# Design review: a minibinder against a Microviridae nonstructural protein

The target was a nonstructural protein from Microviridae sp., or possibly one domain of it. Its binding site combined strands bearing aromatic and aliphatic side chains with neighbouring helices and loops that mixed nonpolar, polar and charged residues.

Target sequence: MVLNAYSIYDVKAANYRTPFFCSTNGMATRMFSDLAADQQSIVFKHPDDFKLYFIGTFDDYSGELDRVNVPEFLATASDFMAKA

The starting design was a 94-residue minibinder: MLEEALEELIERMESQGFEALEKKILEEKGYVLVLFRRKRKGRWVYRVRQNLYYEEDDEPGVIMLFFFSDYDDARELYEEIVNGEEWFKIILKR

Co-folded model of the target and the binder:
């Protein structure tokens, strides 16, 4: 099965964190929004410091990873802290 | 629900040549956790897989995959998650 790969960029650390996977960008954005709303999360505590990116695809059968040329920005965590 | 999701995950991965060594349902956190192995080119490879499900969705919202060549390393991470370590703390080191 081919999964979309995402990473959270940590502005303070200046790096991309360990990837996680979702079926769509919409699901990844929803999960990131829920993480930003979780009071136990460092993302909730520092929402301007964490940015969600799409970075490629992963086939969980073959192990093949296909990265994009440039990570695709999806959202900053503070976008979900703003009023709707 | 989570029981069915776990069974479906294991069945699919077994059809791909994996074997589930350990499995756990974490009801209060909404996820299933499995330690898999598969033999590739004469060597065992291990995956710790965590599927997080939103509400009553049939498909996982987040999938976490960790790869190991050493059983003891894979088992150590599996136990950390079982003992309550949050997936975001694993990927978002403070």
């Amino acid at each position: 099965m081919v999964l979309n790969a995402y990473s959270i960029y940590d502005v303070k650390a200046a790096n991309y964190r360990t990837p996680f996977f979702c079926s769509t960008n919409g699901m990844a954005t929803r999960m990131f929004s829920d993480l930003a709303a979780d009071q136990q999360s460092i993302v909730f505590k520092h929402p301007d410091d964490f940015k969600l990116y799409f970075i490629g695809t992963f086939d969980d059968y073959s192990g093949e990873l296909d990265r994009v040329n440039v990570p695709e920005f999806l959202a900053t965590a503070s976008d979900f802290m703003a009023k709707a | 629900m989570l029981e069915e999701a776990l069974e479906e995950l294991i069945e699919r991965m077994e059809s791909q040549g994996f074997e589930a060594l350990e499995k756990k349902i974490l009801e209060e956190k909404g996820y299933v956790l499995v330690l898999f192995r598969r033999k590739r080119k004469g060597r065992w490879v291990y995956r710790v897989r965590q599927n997080l499900y939103y509400e009553e969705d049939d498909e996982p919202g987040v999938i976490m995959l960790f790869f190991f060549s050493d059983y003891d390393d894979a088992r150590e991470l599996y136990e950390e998650i079982v003992n309550g370590e949050e997936w975001f703390k694993i990927i978002l080191k403070r």

The structures and outcomes described here were all computational predictions, and none was checked by experiment.

At the start, the binder's fourth strand lay against the target, with binder Ile63 forming a backbone hydrogen bond to target Phe21. The binder's third helix covered a largely nonpolar surface including target Ile8, Phe20 and Leu35, while its first helix reached target Asp60 and Tyr61. A script chose the mutations, and each variant was built from and compared with the best design so far, called the current lead.

## Glutamate 59 to tyrosine

Binder Glu59 sat in a loop and had no stable contact with the target. With tyrosine in its place, predicted binding was essentially unchanged, and the starting design remained the current lead. The new ring rested against target Ser23, but a contact with this small polar residue apparently added little.

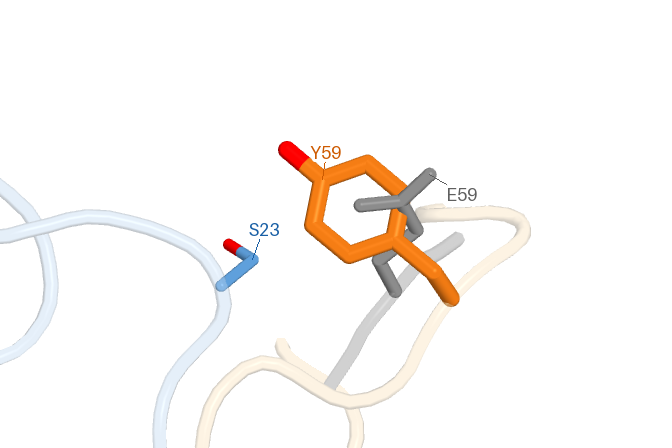
Glutamate 59 to tyrosine beside target Ser23, with the old side chain in gray, the new one in orange and the target in blue. These views use one predicted model apiece and draw its polar contacts as dashes; the text counts only contacts that most of the models share.

## Arginine 12 to tyrosine and phenylalanine 88 to tryptophan

In the binder's first helix, Arg12 formed a salt bridge with target Asp60, while Phe88 in its third helix lay against target Leu35 and Ser41. The double variant ranked higher and became the current lead.

Tyr12 packed against target Asp60 and hydrogen-bonded both to it and to the backbone of target Met1. Trp88 kept the old contacts and added target Gln40. Elsewhere, binder Ile91 gained a backbone hydrogen bond with target Thr18, and binder Met64 lost contact with target Phe20. Both new side chains combined a broad ring with a polar group, which plausibly suited these partly polar surfaces, but their contributions could not be separated.

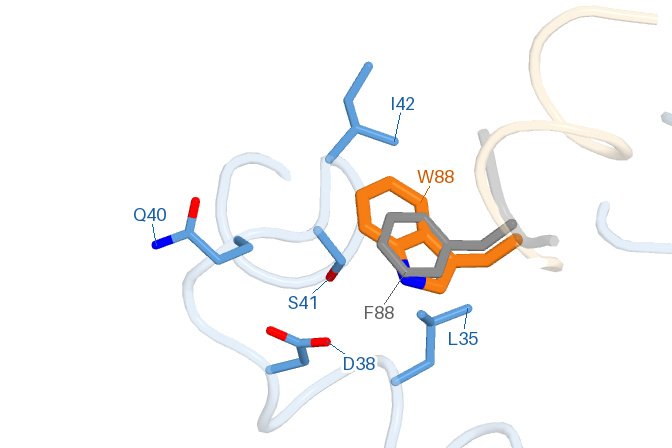
Phenylalanine 88 to tryptophan, with target Leu35, Asp38, Gln40, Ser41 and Ile42.

## Phenylalanine 18 to tryptophan and arginine 47 to glutamate

Binder Phe18 was a loop residue without a persistent target contact, and Arg47, in the binder's third strand, hydrogen-bonded to the backbone of target Asp60. Computed binding went down, so neither mutation was kept. The complex could not be modelled with confidence. Glutamate may have been repelled by target Asp60, although the bulkier tryptophan could also have disturbed the binder.

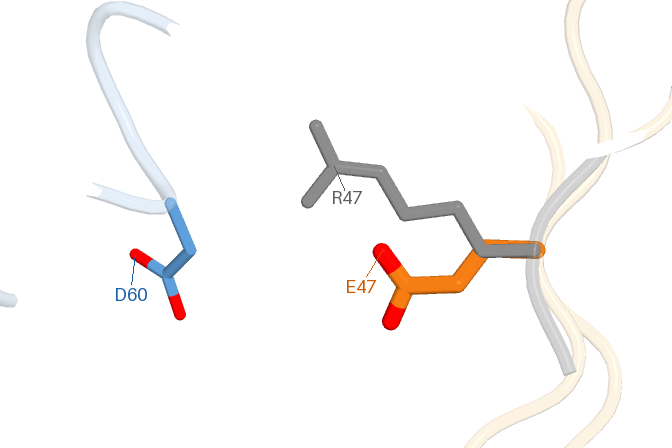
Arginine 47 to glutamate, shown with target Asp60.

## Leucine 92 to phenylalanine

Leu92, in the binder's third helix, touched target Ile8 and Arg17 and made a backbone hydrogen bond to the latter. The phenylalanine variant ranked about the same and was not carried forward.

The ring reached additionally to target Ile42, Val43 and Phe50, and binder Met64 regained target Phe20. However, the hydrogen bond to Arg17 disappeared, as did that between binder Ile91 and target Thr18. Wider nonpolar packing may have been offset by poorer backbone bonding.

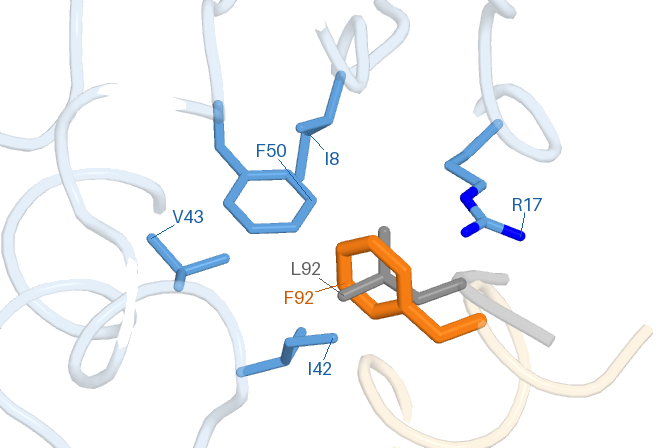
Leucine 92 to phenylalanine among target Ile8, Arg17, Ile42, Val43 and Phe50.

## Isoleucine 63 to tyrosine

Ile63, in the binder's fourth strand, paired with the backbone of target Phe21 and packed against that residue and target Leu3. Predicted affinity rose with tyrosine, making this variant the current lead. Tyr63 preserved those interactions and extended to target Met1 and Cys22. The longer aromatic side chain probably helped by covering more surface without disrupting the strand pairing.

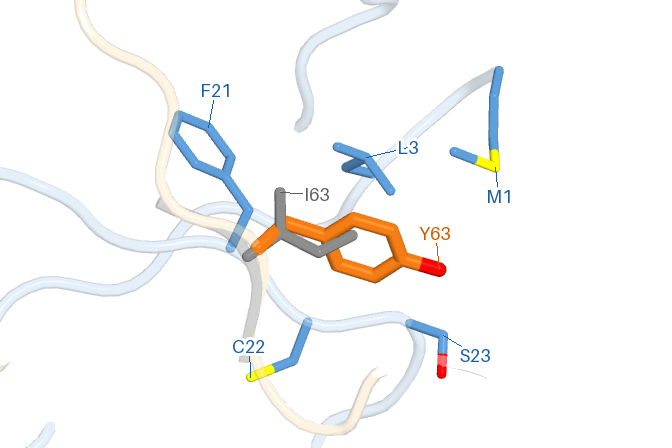
Isoleucine 63 to tyrosine, with target Met1, Leu3, Phe21, Cys22 and Ser23.

## Arginine 47 to valine

In the current lead, binder Arg47 only grazed target Asp60. The valine variant was expected to be a weaker binder and was set aside. Val47 made no stable target contact, though binder Phe66 picked up target Thr18. Since opposite charges attract even without close contact, arginine may have offered a useful positive charge near Asp60, a reading also consistent with the earlier glutamate variant.

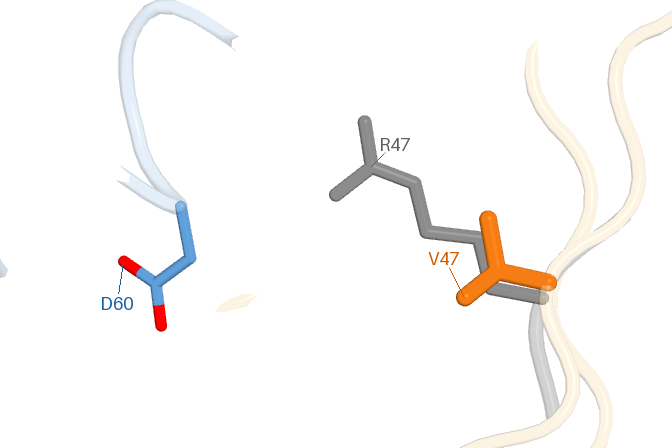
Arginine 47 to valine, shown with target Asp60.

## Tryptophan 88 to phenylalanine and leucine 92 to phenylalanine

On the binder's third helix, Trp88 contacted target Leu35, Gln40 and Ser41, and Leu92 contacted target Ile8, Arg17 and Phe50. Changing both reduced predicted binding, and the current lead stood.

Phe88 exchanged target Gln40 for Asp38, while Phe92 added target Ile42 and Val43 and a backbone hydrogen bond to Arg17. Between them, binder Ile91 lost its backbone bond with target Thr18 and its packing against Phe20. Phe92 alone had been neutral in an earlier lead, so losing tryptophan was a plausible cause, but the two rings could also have shifted the helix together.

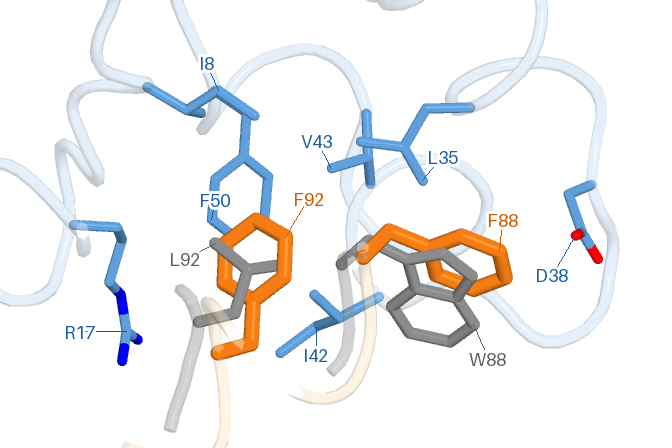
Tryptophan 88 to phenylalanine and leucine 92 to phenylalanine, with target residues including Ile8, Arg17, Leu35, Asp38 and Phe50.

## Glutamate 59 to arginine

The binder's loop residue Glu59 was now in marginal contact with target Ser23. Reversing its charge gave a variant that ranked lower and was dropped. Arg59 found no lasting partner on the target. The contacts did not explain the result, although the earlier tolerance of tyrosine suggested that adding positive charge mattered more than removing negative charge.

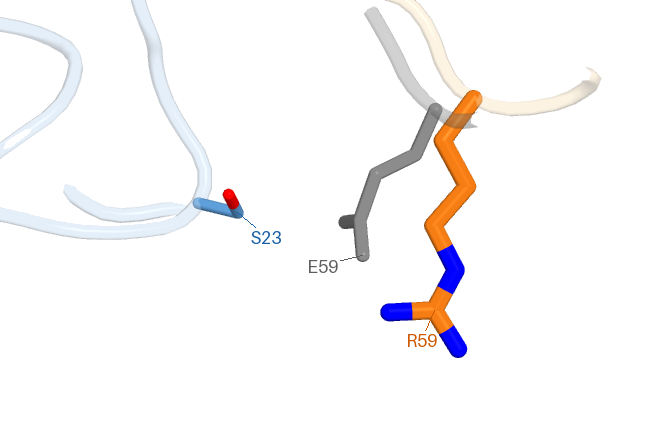
Glutamate 59 to arginine, shown with target Ser23.

## Tyrosine 12 to lysine and aspartate 57 to alanine

Binder Tyr12 lay against target Asp60 and hydrogen-bonded to it and to the Met1 backbone, while Asp57, in a binder loop, just brushed target Met27. Predicted affinity fell, and the pair was discarded.

Lys12 formed a salt bridge with target Asp60 but lacked the bond to Met1, and Ala57 had no consistent contact. A salt bridge may have been a poor substitute for tyrosine's packing and hydrogen bonding, though an effect of the alanine could not be excluded.

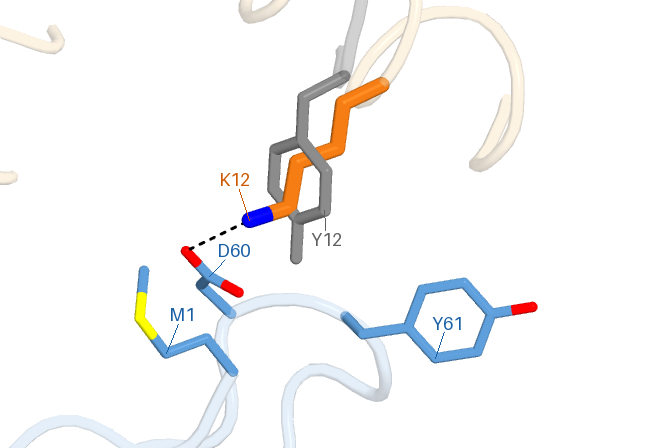
Tyrosine 12 to lysine, with target Met1, Asp60 and Tyr61.

## Glutamate 56 to lysine and arginine 94 to glutamine

Binder Glu56 occupied a loop without engaging the target, and the binder's last residue, Arg94, lightly touched target Thr18. Computed binding stayed level, so the current lead was retained. Lys56 remained unengaged, while Gln94 settled against target Arg17. Both positions were probably too peripheral to matter much.

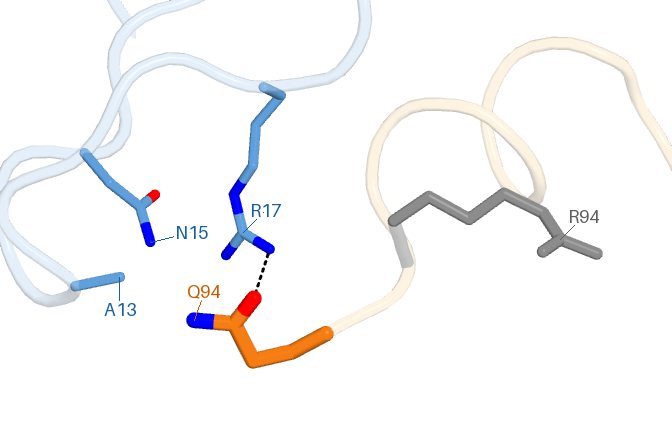
Arginine 94 to glutamine near target Ala13, Asn15 and Arg17, with the old binder superimposed on the new pose.

## Isoleucine 91 to arginine

Ile91, in the binder's third helix, packed against target Thr18 and Phe20 and shared a backbone hydrogen bond with Thr18. Arginine sharply reduced predicted binding and was rejected. No reliable binding arrangement emerged, so its contacts were unknown. A likely explanation was the cost of burying a long, charged side chain against the nonpolar ring of target Phe20.

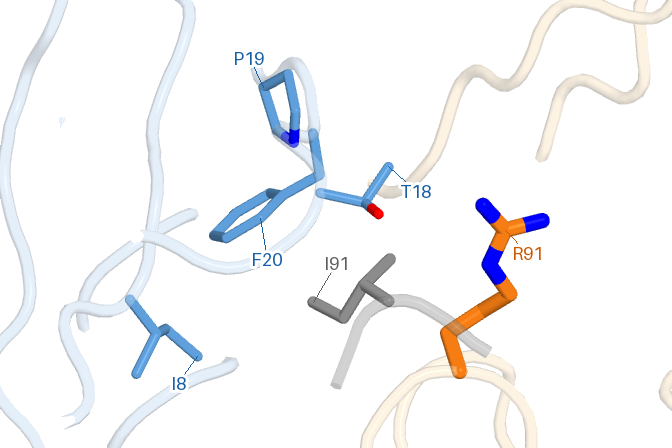
Isoleucine 91 to arginine, with target Ile8, Thr18, Pro19 and Phe20.

## Valine 62 to alanine

Val62, in the binder's fourth strand, sat against target Phe20 and Met31. The alanine variant was expected to be a much stronger binder and took over as the current lead.

Ala62 retained only target Met31. Binder Phe66 gained contact with target Thr18, while binder Trp87 lost target Phe20. These contacts alone did not account for so large a gain. One possibility was that the branched valine had crowded the interface, and that a methyl group let the strand seat more comfortably.

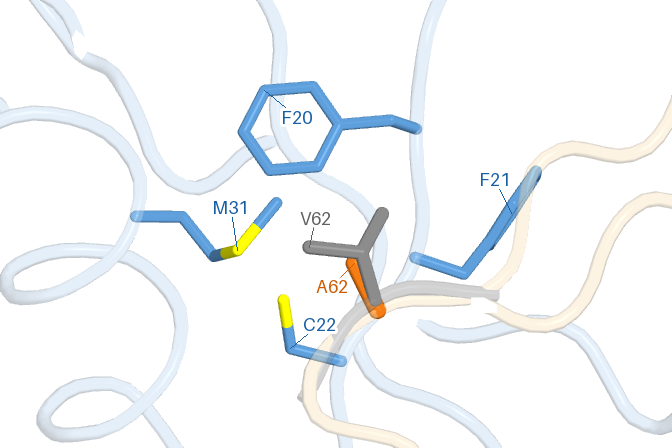
Valine 62 to alanine, with target Phe20, Phe21, Cys22 and Met31.

## Tyrosine 54 to glutamate and methionine 64 to isoleucine

From a binder loop, Tyr54 lay along target Arg30, Met31 and Asp34 and hydrogen-bonded to Asp34. Met64, in the binder's fourth strand, rested on target Phe20. This variant ranked lower and was not kept.

Glu54 put a negative charge close to target Asp34, and Ile64 scarcely reached target Phe20. Binder Phe66 also lost target Thr18, and binder Ile91 lost target Phe20. Charge repulsion and looser packing were both credible causes, and neither mutation was tested alone.

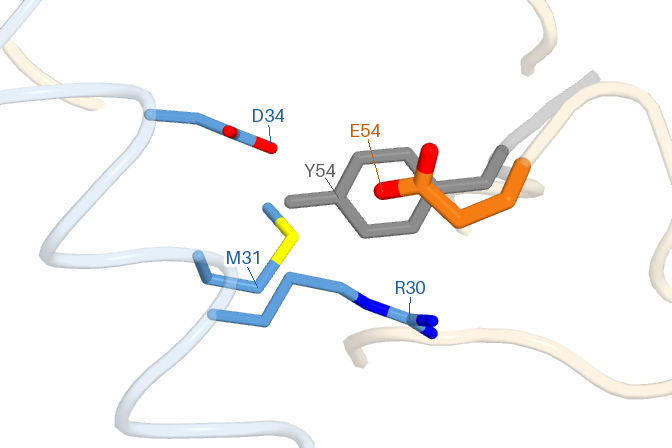
Tyrosine 54 to glutamate beside target Arg30, Met31 and Asp34.

## Glutamine 16 to glycine and glycine 61 to alanine

Gln16, in the binder's first helix, packed against target Tyr61, while Gly61 in its fourth strand made only glancing contact with target Cys22, Met27 and Met31. Predicted binding improved, and both mutations passed into the current lead.

Ala61 packed against target Met27, whereas Gly16 hardly touched Tyr61. Binder Ser15 gained a backbone hydrogen bond to target Tyr61 and binder Arg47 bonded to the backbone of target Asp60, although binder Asp57 lost a salt bridge with target Arg30. The added methyl may have filled a gap, or removing glutamine may have let the helix approach more closely.

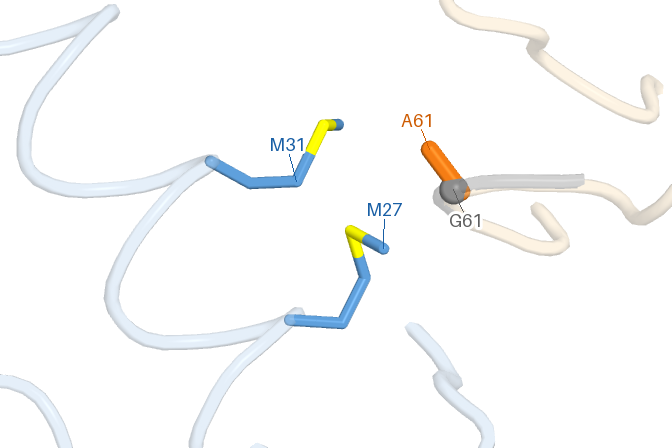
Glycine 61 to alanine, with target Met27 and Met31.

## Lysine 41 to arginine

Binder Lys41 lay in a loop away from the interface. Predicted affinity held steady with arginine, and the mutation was not adopted. Arg41 was equally out of reach of the target and carried the same charge, which probably explained the lack of effect.

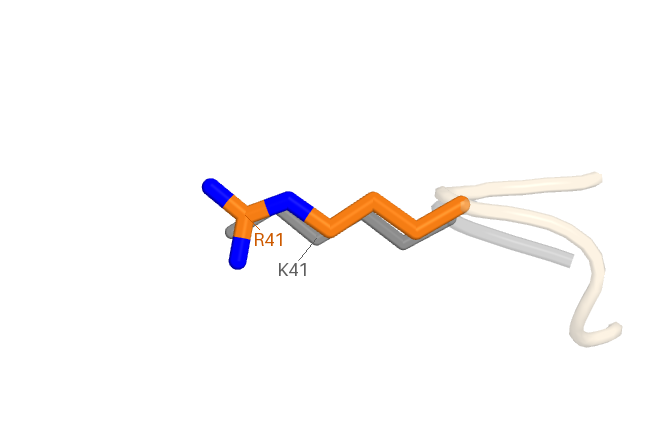
Lysine 41 to arginine, with no target residue near enough to be drawn.

## Arginine 94 to asparagine

At the binder's terminus, Arg94 now skimmed target Arg17. The asparagine variant ranked alongside the current lead and did not replace it. Asn94 hydrogen-bonded to target Arg17, but a bond at a chain end, presumably mobile and competing with water, may have been worth little.

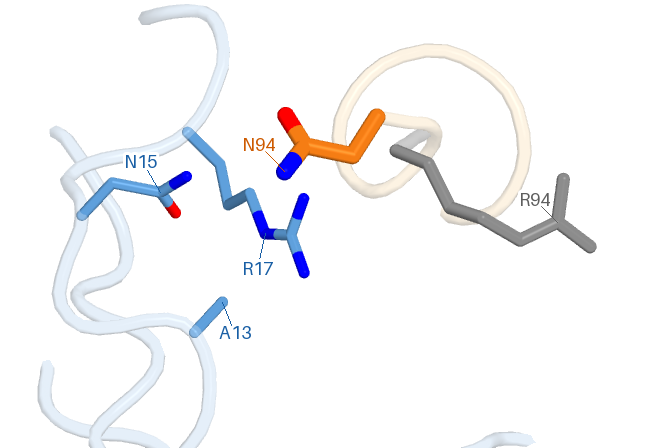
Arginine 94 to asparagine near target Ala13, Asn15 and Arg17.

## Tyrosine 12 to phenylalanine and leucine 65 to alanine

Binder Tyr12 hydrogen-bonded to target Asp60 and the Met1 backbone and packed against Asp60 and Tyr61. Leu65, in the binder's fourth strand, contacted target Phe21 and Phe58. Computed binding went down steeply, and the variant was discarded.

The binder could no longer be placed confidently on the target. Phenylalanine lacked tyrosine's hydrogen-bonding hydroxyl, and alanine probably left a cavity beside the target's aromatic rings. Either loss, or both, could have been responsible.

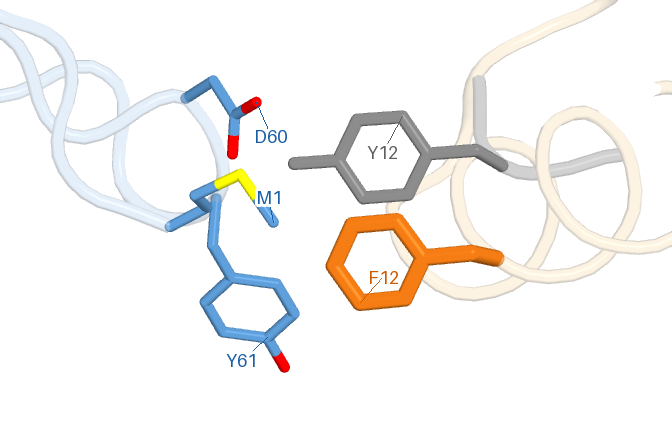
Tyrosine 12 to phenylalanine, with target Met1, Asp60 and Tyr61.

## Aspartate 70 to serine

Asp70 belonged to a binder loop and had no regular partner on the target. Serine left predicted binding unchanged, and the current lead stayed in place. Ser70 did not engage the target either, suggesting that the charge here was unimportant to the interface.

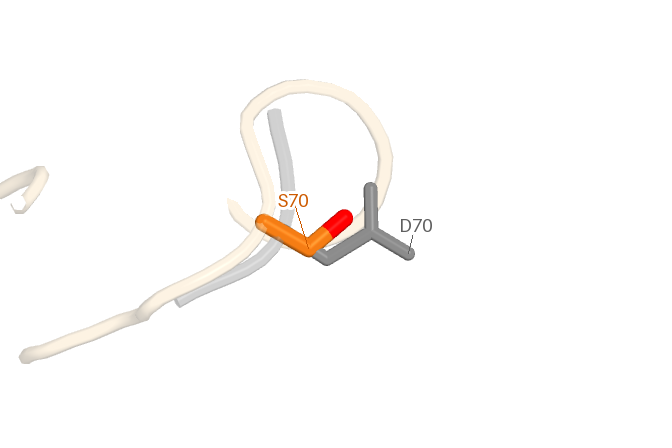
Aspartate 70 to serine, with no target residue close enough to appear.

## Isoleucine 91 to valine

Binder Ile91 still touched target Thr18 and Phe20 and bonded to the Thr18 backbone. With valine the design ranked about the same, so isoleucine was retained. Val91 kept both interactions with Thr18 but lost Phe20, which binder Trp87 now contacted. Unlike arginine, a smaller nonpolar residue seemed to fit, perhaps helped by this compensation.

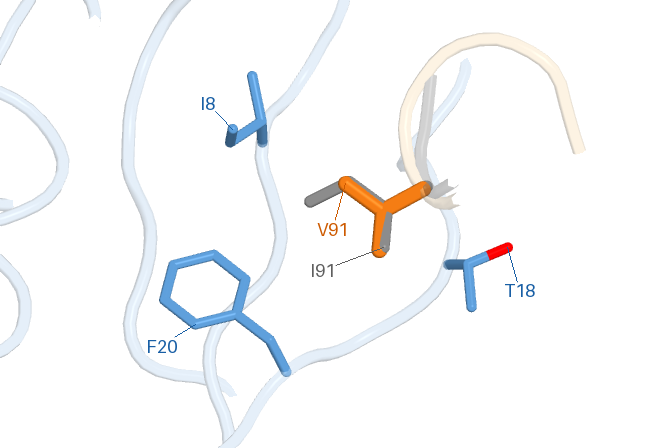
Isoleucine 91 to valine, with target Ile8, Thr18 and Phe20.

## The final design

The best design was the variant that introduced glutamine 16 to glycine and glycine 61 to alanine. It also carried arginine 12 to tyrosine, valine 62 to alanine, isoleucine 63 to tyrosine and phenylalanine 88 to tryptophan. It ranked far higher than the starting design, and its interface was predicted with confidence.

Final sequence: MLEEALEELIEYMESGGFEALEKKILEEKGYVLVLFRRKRKGRWVYRVRQNLYYEEDDEPAAYMLFFFSDYDDARELYEEIVNGEEWWKIILKR

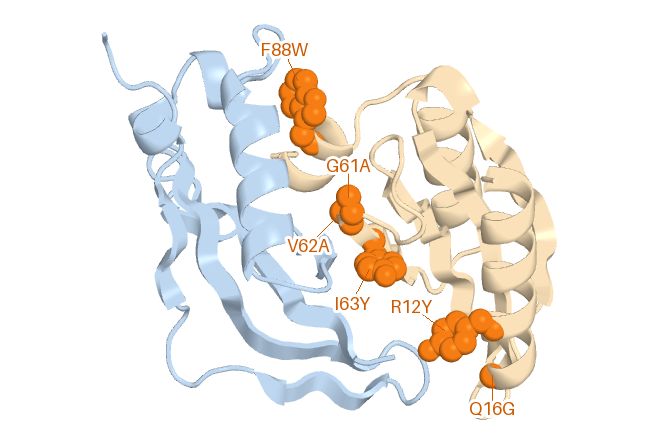
The final complex, with the target in pale blue, the binder in pale orange and side chains that differ from the start as orange spheres.

## What this target wanted from a binder

The predictions favored a binder strand paired with the backbone of target Phe21, with side chains sized to each position. The clearest individual gains came from a small alanine at binder position 62, facing target Met31, and a tyrosine at 63, reaching target Met1 and Leu3. The best design also kept nonpolar Met64 and Leu65 against the target's phenylalanines, and carried the small residues Gly16 and Ala61, although these positions were only changed in double variants.

On the binder's third helix, the predictions favored isoleucine or valine at 91 and, less certainly, tryptophan at 88, while 92 accepted leucine or phenylalanine. Around target Asp60 they favored binder Arg47 and probably Tyr12, alongside the untested salt bridge from binder Arg49. Binder Tyr54 appeared to suit the target helix bearing Asp34.

The models argued against arginine at binder positions 91 and 59 and, on the weaker evidence of paired mutations, against acidic residues facing target Asp34 or Asp60, or trimming binder Tyr12 and Leu65. Mutations at peripheral binder positions 41, 56, 70 and 94 brought no predicted benefit.